Substitutions in a minibinder against a chemotaxis signal transduction protein

The target was a chemotaxis signal transduction protein from Chromatiaceae.

Target sequence: MTEATASKQPGKAGTDSGDEANQYLTFSVAEERLAMPIDAVQEIIETPQITKVPMTPEHIRGVINLRGNVVPIVDLAARLNRGAATLSKRSCVVVVEVESNRSSYVFGMLVDEVKNILDIPSEDVRPAPTFGSDISTDFIQAMGRVEDVFVIILAINHVLSVQELAELKKMTEGANLGPTE

Starting minibinder sequence: MSEKEILREMRRLMSKISTRKGYYEVLKEFFNNSKDTKEMPEVFRIFHEVMEEFEEERRRLNQ

Backbone model:
């Protein structure tokens, strides 16, 4: 099919049977430095006009039309309980694909700024702590050390639950981003 | 670099590569040298277009 076969996503943290596991996209959300595996990133977009959808949770910023597909946009700052993101010229949407219940889902994450792609060797990736960070450990896959900086490796599979993914799929199948309504 | 120049250079460099790891190294070089938030998305989009071209060609030849 069009792009689905080129964007397979590994199911495990760190190195898997592919050879892409050590490279991460880094970005900022509410002054936190986060990272995610580069092979999970489908696309990076300058923040487009996001169409608000009524009656969605606060962490759902809205939807966009991405080449004919309706893609829900998560306000990652809001999802991480840091208040709604403030849009700026540096804001971006990072489009990711996740697998849940043998289904593949695509959504965008609104982030404050995209930084660099970095190598983080597996020996510099450590398990997330099980206590007391300002960001819930449910959203933390691991911690990575890069030189003298620590980054939070986001658990993208946990940004939206199975139930939330199903709800958004129903929403986007009913959404009409065509003519003004 | 213009969008045409990025495309041409990425295609040239990636045509010499046979692994996904190598492809992502090319992406890293272009991405980390991007000037601003407008160029980063373009670099990433072009990378995926080029990578898909080579992946699709390999798929058809290896069928």
């Amino acid at each position: 099919m069009t792009e689905a076969t080129a964007s397979k996503q590994p199911g495990k943290a760190g190195t898997d049977s592919g050879d892409e596991a050590n490279q991460y996209l880094t970005f900022s959300v509410a002054e936190e430095r986060l990272a995610m595996p580069i092979d999970a990133v489908q696309e990076i977009i300058e923040t487009p006009q996001i169409t608000k959808v009524p009656m969605t949770p606060e962490h759902i910023r809205g939807v966009i039309n991405l080449r004919g597909n309706v893609v829900p946009i998560v306000d990652l700052a809001a999802r991480l309980n840091r208040g709604a993101a403030t849009l700026s010229k540096r804001s971006c949407v990072v489009v990711v694909e996740v697998e849940s219940n043998r289904s593949s889902y695509v959504f965008g994450m609104l982030v404050d700024e995209v930084k660099n792609i970095l190598d983080i060797p597996s020996e510099d990736v450590r398990p997330a702590p099980t206590f007391g960070s300002d960001i819930s450990t449910d959203f933390i896959q691991a911690m990575g050390r890069v030189e003298d900086v620590f980054v939070i490796i986001l658990a993208i599979n946990h940004v939206l639950s199975v139930q939330e993914l199903a709800e958004l799929k129903k929403m986007t199948e009913g959404a009409n981003l065509g003519p003004t309504e | 670099m213009s969008e045409k120049e990025i495309l041409r250079e990425m295609r040239r460099l990636m045509s010499k590569i046979s692994t996904r790891k190598g492809y992502y190294e090319v992406l890293k070089e272009f991405f980390n040298n991007s000037k601003d938030t407008k160029e980063m998305p373009e670099v990433f989009r072009i990378f995926h277009e080029v990578m898909e071209e080579f992946e699709e060609e390999r798929r058809r030849l290896n069928q």

All structures and binding effects described here were predicted by computation, and none was measured.

1. The first design carried Glu55→Leu in binder helix 3, where the glutamate had no steady contact with the target. Between this variant and the starting sequence, which served as the template, neither was predicted to be the better binder. Leu55 also stayed clear of the target, which probably explained why losing the charge mattered so little. The template was kept.

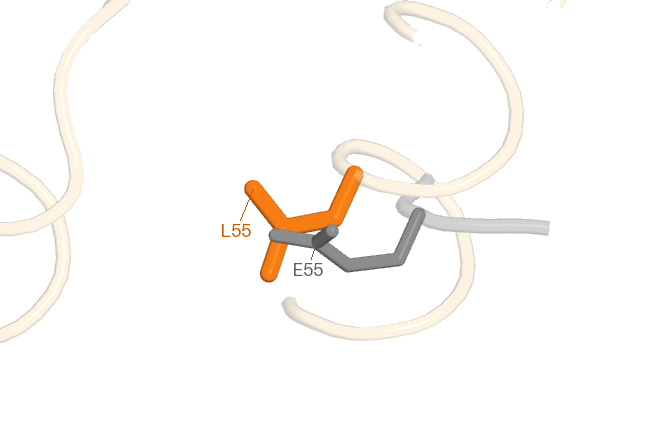
Glu55→Leu, with the old side chain gray and the new one orange; target residues, blue in close-ups, were too distant to be drawn. Dashes in these pictures mark polar contacts in a single prediction; the text follows the consensus of the predictions, so the two can differ.

2. Phe44→His replaced a helix 3 ring that lay against target Ile38, Val41, Gln42, Glu43 and Ile44. With this substitution, the binder was expected to bind far less tightly than the template. The variant could not be placed reliably on the target. Histidine, smaller and more polar than phenylalanine, was probably a poor cover for the hydrophobic side chains of this patch. Phe44 was retained.

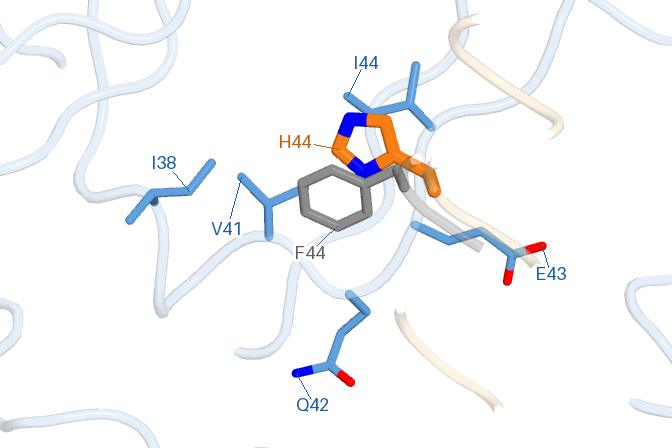
Phe44→His laid onto the template's pose, with target Ile38, Val41, Gln42, Glu43 and Ile44.

3. Arg20→Glu reversed a charge in binder helix 2, at a residue with no persistent target contact. Assuming the binder acquired it, the complex was predicted to be much less stable. No dependable binding arrangement emerged, and the substitution was dropped. Repulsion from acidic target residues such as Asp19 was conceivable, but the template's contacts did not explain the loss.

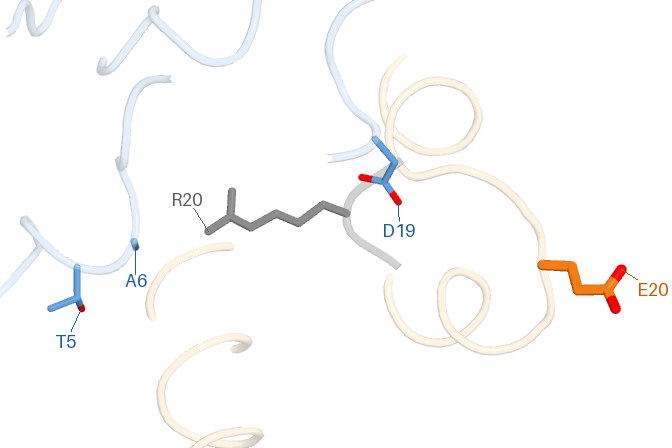
Arg20→Glu superposed on the template's pose, with target Thr5, Ala6 and Asp19.

4. Arg20→Leu put an uncharged, hydrophobic side chain in place of the same arginine. The computed verdict was greatly reduced binding, and Arg20 stayed. The binder's position was again uncertain. Since leucine brought no negative charge, repulsion from a new acid could not account for both results at this site.

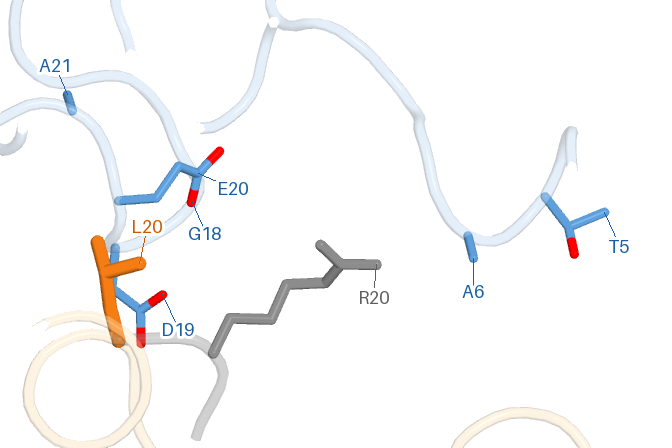
Arg20→Leu laid onto the template's pose, with target Thr5, Ala6 and Gly18 through Ala21.

5. Lys28→His changed a helix 2 lysine that rested on target Ile117 and formed a salt bridge with target Asp119. Following this substitution, the target was predicted to be bound far worse than by the template. The model was too uncertain to yield new contacts. Histidine, shorter and mostly neutral, probably lacked both the reach and the charge to pair with Asp119. Lys28 was kept.

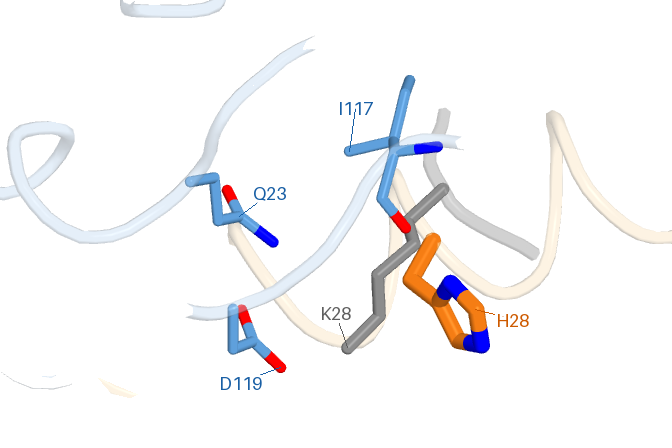
Lys28→His overlaid on the template's pose, with target Gln23, Ile117 and Asp119.

6. Lys21→Asp altered a helix 2 residue that touched target Asp19. It was a large loss for predicted binding and was not carried forward. The variant found no well-defined place on the target. An aspartate here would have faced target Asp19 and Glu20, so a favorable charge environment may have become a repulsive one.

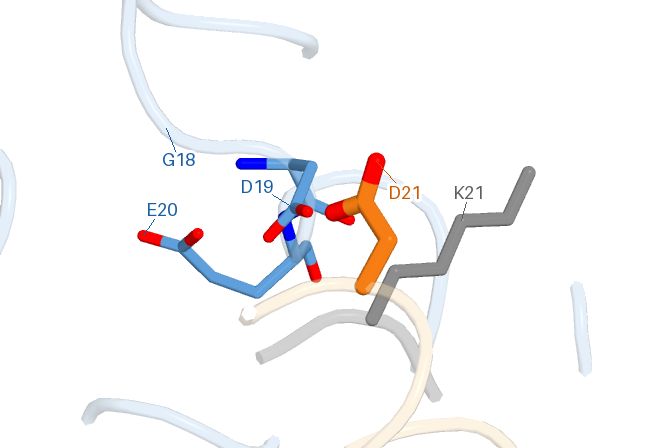
Lys21→Asp laid onto the template's pose, with target Gly18, Asp19 and Glu20.

7. Asn32→Gly removed a helix 2 side chain that contacted target Asn116 and Ile117 and hydrogen-bonded to the Ile117 backbone. Of the two, template and variant, the better predicted binder was by far the template, which was kept. No trustworthy complex was obtained. Glycine could not supply the amide that engaged the target strand, and its flexibility may also have weakened the helix.

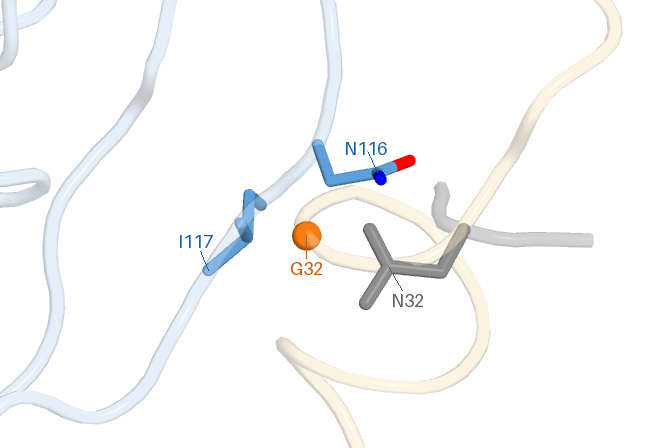
Asn32→Gly superposed on the template's pose, with target Asn116 and Ile117.

8. Glu52→Lys reversed the charge of a helix 3 residue that had no lasting target partner. With it, the binder was expected to bind about as tightly as before, so the template stood. Lys52 found no steady partner either. Elsewhere, binder His48 lost its hydrogen bond to the backbone of target Val41, which suggested that this bond contributed little.

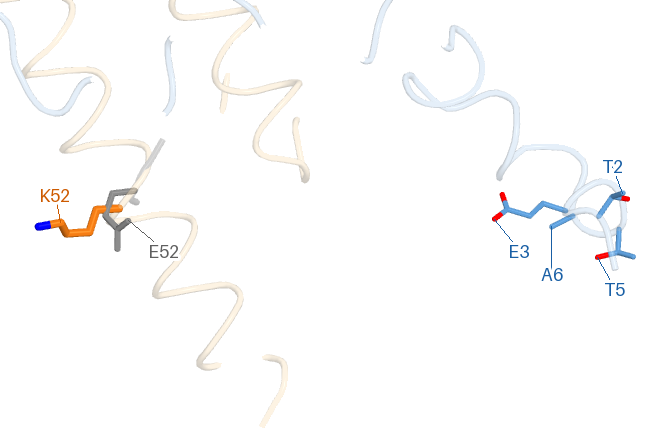
Glu52→Lys, with target Thr2, Glu3, Thr5 and Ala6.

9. Arg20→Phe placed an aromatic ring at the helix 2 site where arginine lacked a steady target contact. Given this substitution, the modelled complex was far less stable, and the template was unchanged. The binding geometry was unresolved. Acidic, aliphatic and aromatic replacements had all removed a positive charge, so long-range attraction to the acidic target may have mattered, although no direct contact supported this.

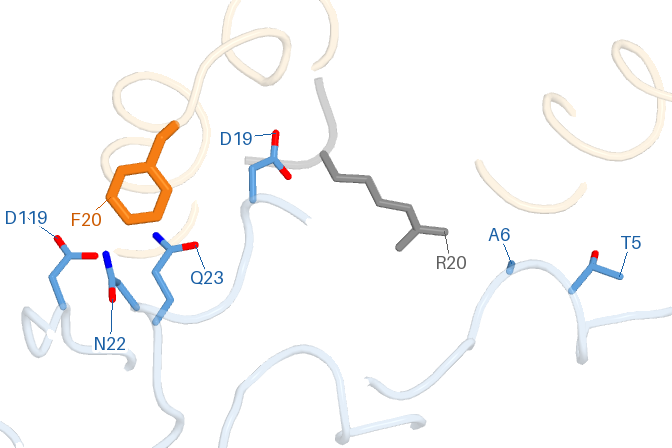
Arg20→Phe laid onto the template's pose, with target Thr5, Ala6, Asp19, Asn22, Gln23 and Asp119.

10. Lys21→Ile exchanged the lysine beside target Asp19 for a branched hydrophobic residue. The predicted verdict was sharply reduced binding, and Lys21 remained. The variant could not be positioned with confidence. Both isoleucine and aspartate had fared badly, pointing to the loss of the long, positive side chain as the likely common cause.

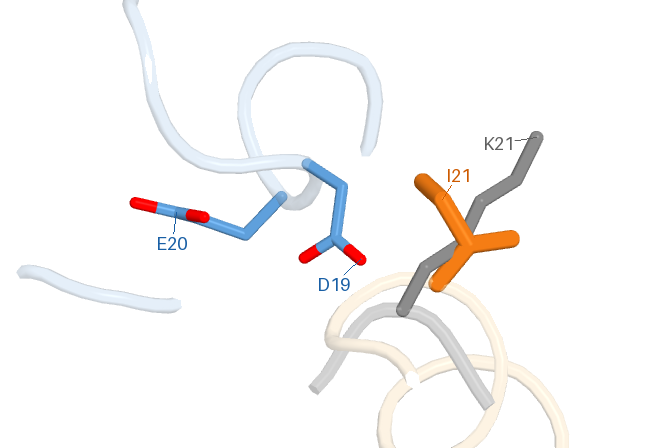
Lys21→Ile overlaid on the template's pose, with target Asp19 and Glu20.

11. Glu52→Phe introduced a large nonpolar ring in place of a helix 3 glutamate that did not engage the target. Following the change, the target was expected to be bound about as well as by the template, which was retained. Phe52 made no steady contact, and the bond from binder His48 to target Val41 disappeared again. Position 52 apparently tolerated very different side chains because it lay outside the interface.

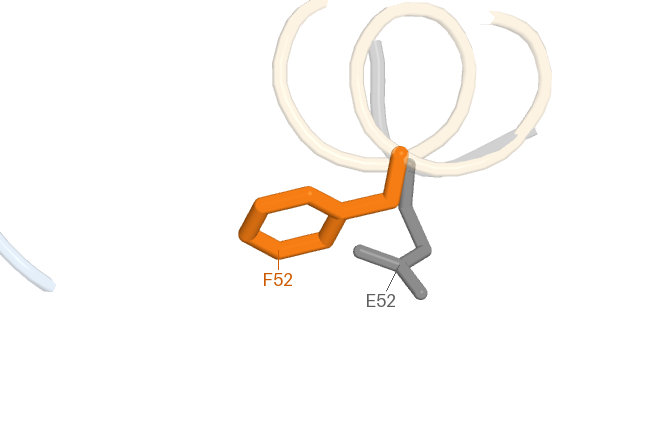
Glu52→Phe, with the template laid onto the new pose and no target residue near enough to be drawn.

12. Met40→Lys changed a helix 3 methionine that only grazed target Val114 and Lys115. The substitution was a large gain for predicted binding, and this design became the template. Lys40 formed a hydrogen bond to target Asn116, while binder Phe44 lost its contact with target Gln42. Lysine probably helped by keeping a long, flexible chain while adding a donor at its tip, turning a marginal contact into a specific one. Its charge may also have suited the acidic target.

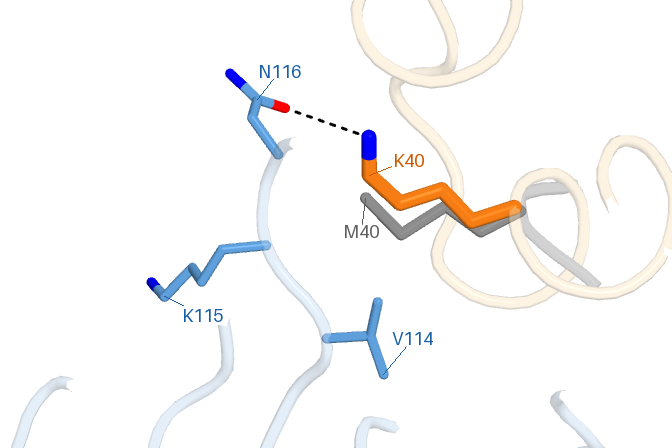
Met40→Lys, with target Val114, Lys115 and Asn116.

13. Pro41→Ile, made on the Lys40 template, replaced a helix 3 proline that sat against target Ile44 and Ile45. Of the two designs, the variant was predicted to bind better, and it became the template. Ile41 kept both contacts and also reached target Glu46 and Cys92. The larger hydrophobic side chain probably filled this part of the strand surface more completely, though removing proline may also have affected the helix.

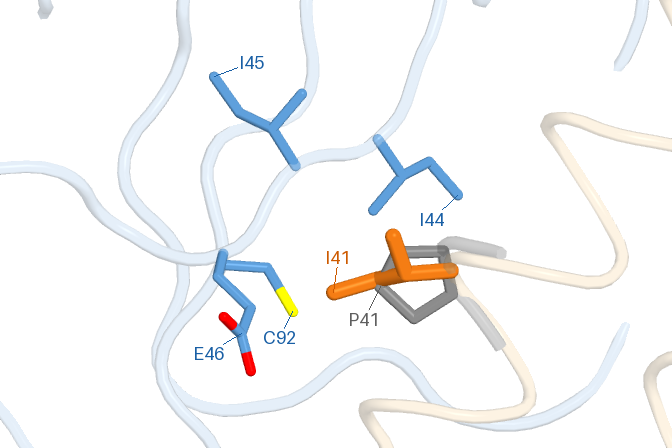
Pro41→Ile, with target Ile44, Ile45, Glu46 and Cys92.

14. Leu27→Ile, on the template carrying Lys40 and Ile41, reshaped a helix 2 side chain that touched target Ile38 and Ile117. With this substitution, the binder was expected to bind about as tightly, and Leu27 was kept. Ile27 retained only the Ile117 contact, and the binder shifted. Binder Tyr24 met target Gln23 and traded packing against target Asp39 for a hydrogen bond to it. Binder Lys28 gained a hydrogen bond to Gln23 but stopped packing against target Asp119, and binder Glu25 moved away from that like charge. These gains and losses may have cancelled.

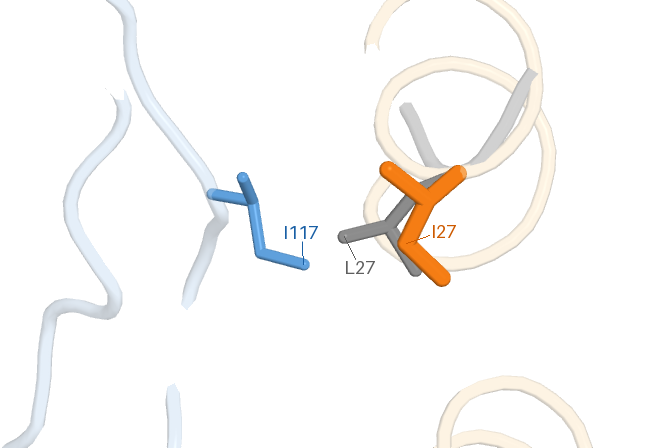
Leu27→Ile, with the template laid onto the new pose and target Ile117 drawn.

15. Lys21→Arg replaced the helix 2 lysine that, in the current template, both touched target Asp19 and formed a salt bridge with it. Assuming the binder acquired arginine, the complex was predicted to be about as stable as before, so the template stayed. Arg21 instead formed a salt bridge with target Asp119, lay against target Gln23 and hydrogen-bonded to the backbone of target Ala21. Taken with the aspartate and isoleucine results, this suggested that a long, positive side chain mattered more than its exact partner.

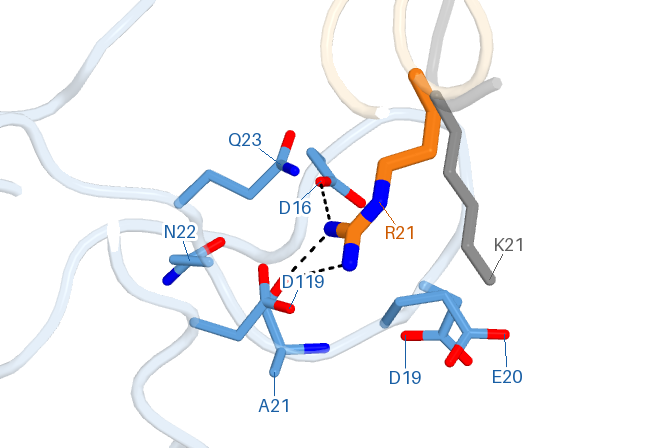
Lys21→Arg, with target Asp16, Asp19 through Gln23, and Asp119.

The best design overall carried Met40→Lys and Pro41→Ile and was predicted to bind far better than the starting minibinder.

Final sequence: MSEKEILREMRRLMSKISTRKGYYEVLKEFFNNSKDTKEKIEVFRIFHEVMEEFEEERRRLNQ

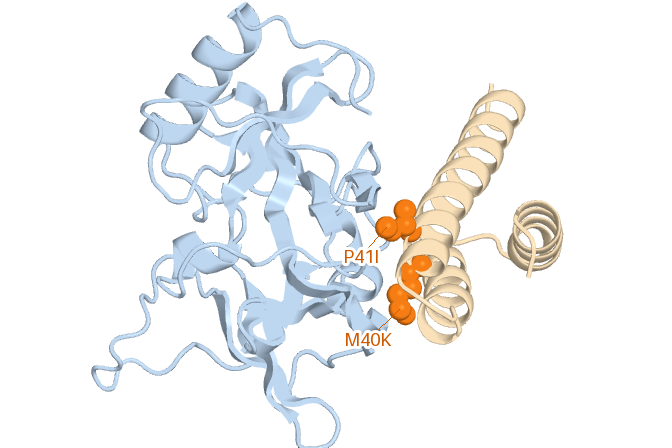
The whole final complex, with the target pale blue, the binder pale orange and the side chains changed by Met40→Lys and Pro41→Ile as orange spheres.

Against this target, the predictions favored a hydrophobic center built from binder helices 2 and 3. Binder Phe44 covered target Ile38, Val41 and Ile44, and isoleucine at binder position 41 extended the packing to target Glu46 and Cys92. Binder position 27 accepted leucine or isoleucine against target Ile117. Binder Tyr24 and Phe31 also lay in the interface, but neither was varied.

Around that center, the predictions favored positive charges and hydrogen-bonding groups on the binder: Lys40 toward target Asn116, Asn32 toward the target Ile117 backbone, Lys28 toward target Asp119, and lysine or arginine at position 21. Binder Arg20 was also preferred, despite having no steady contact. The changes to avoid were histidine at binder position 44, glycine at 32, and removal of the positive charge at 20, 21 or 28. The substitutions tried at binder positions 52 and 55 made little difference to predicted binding.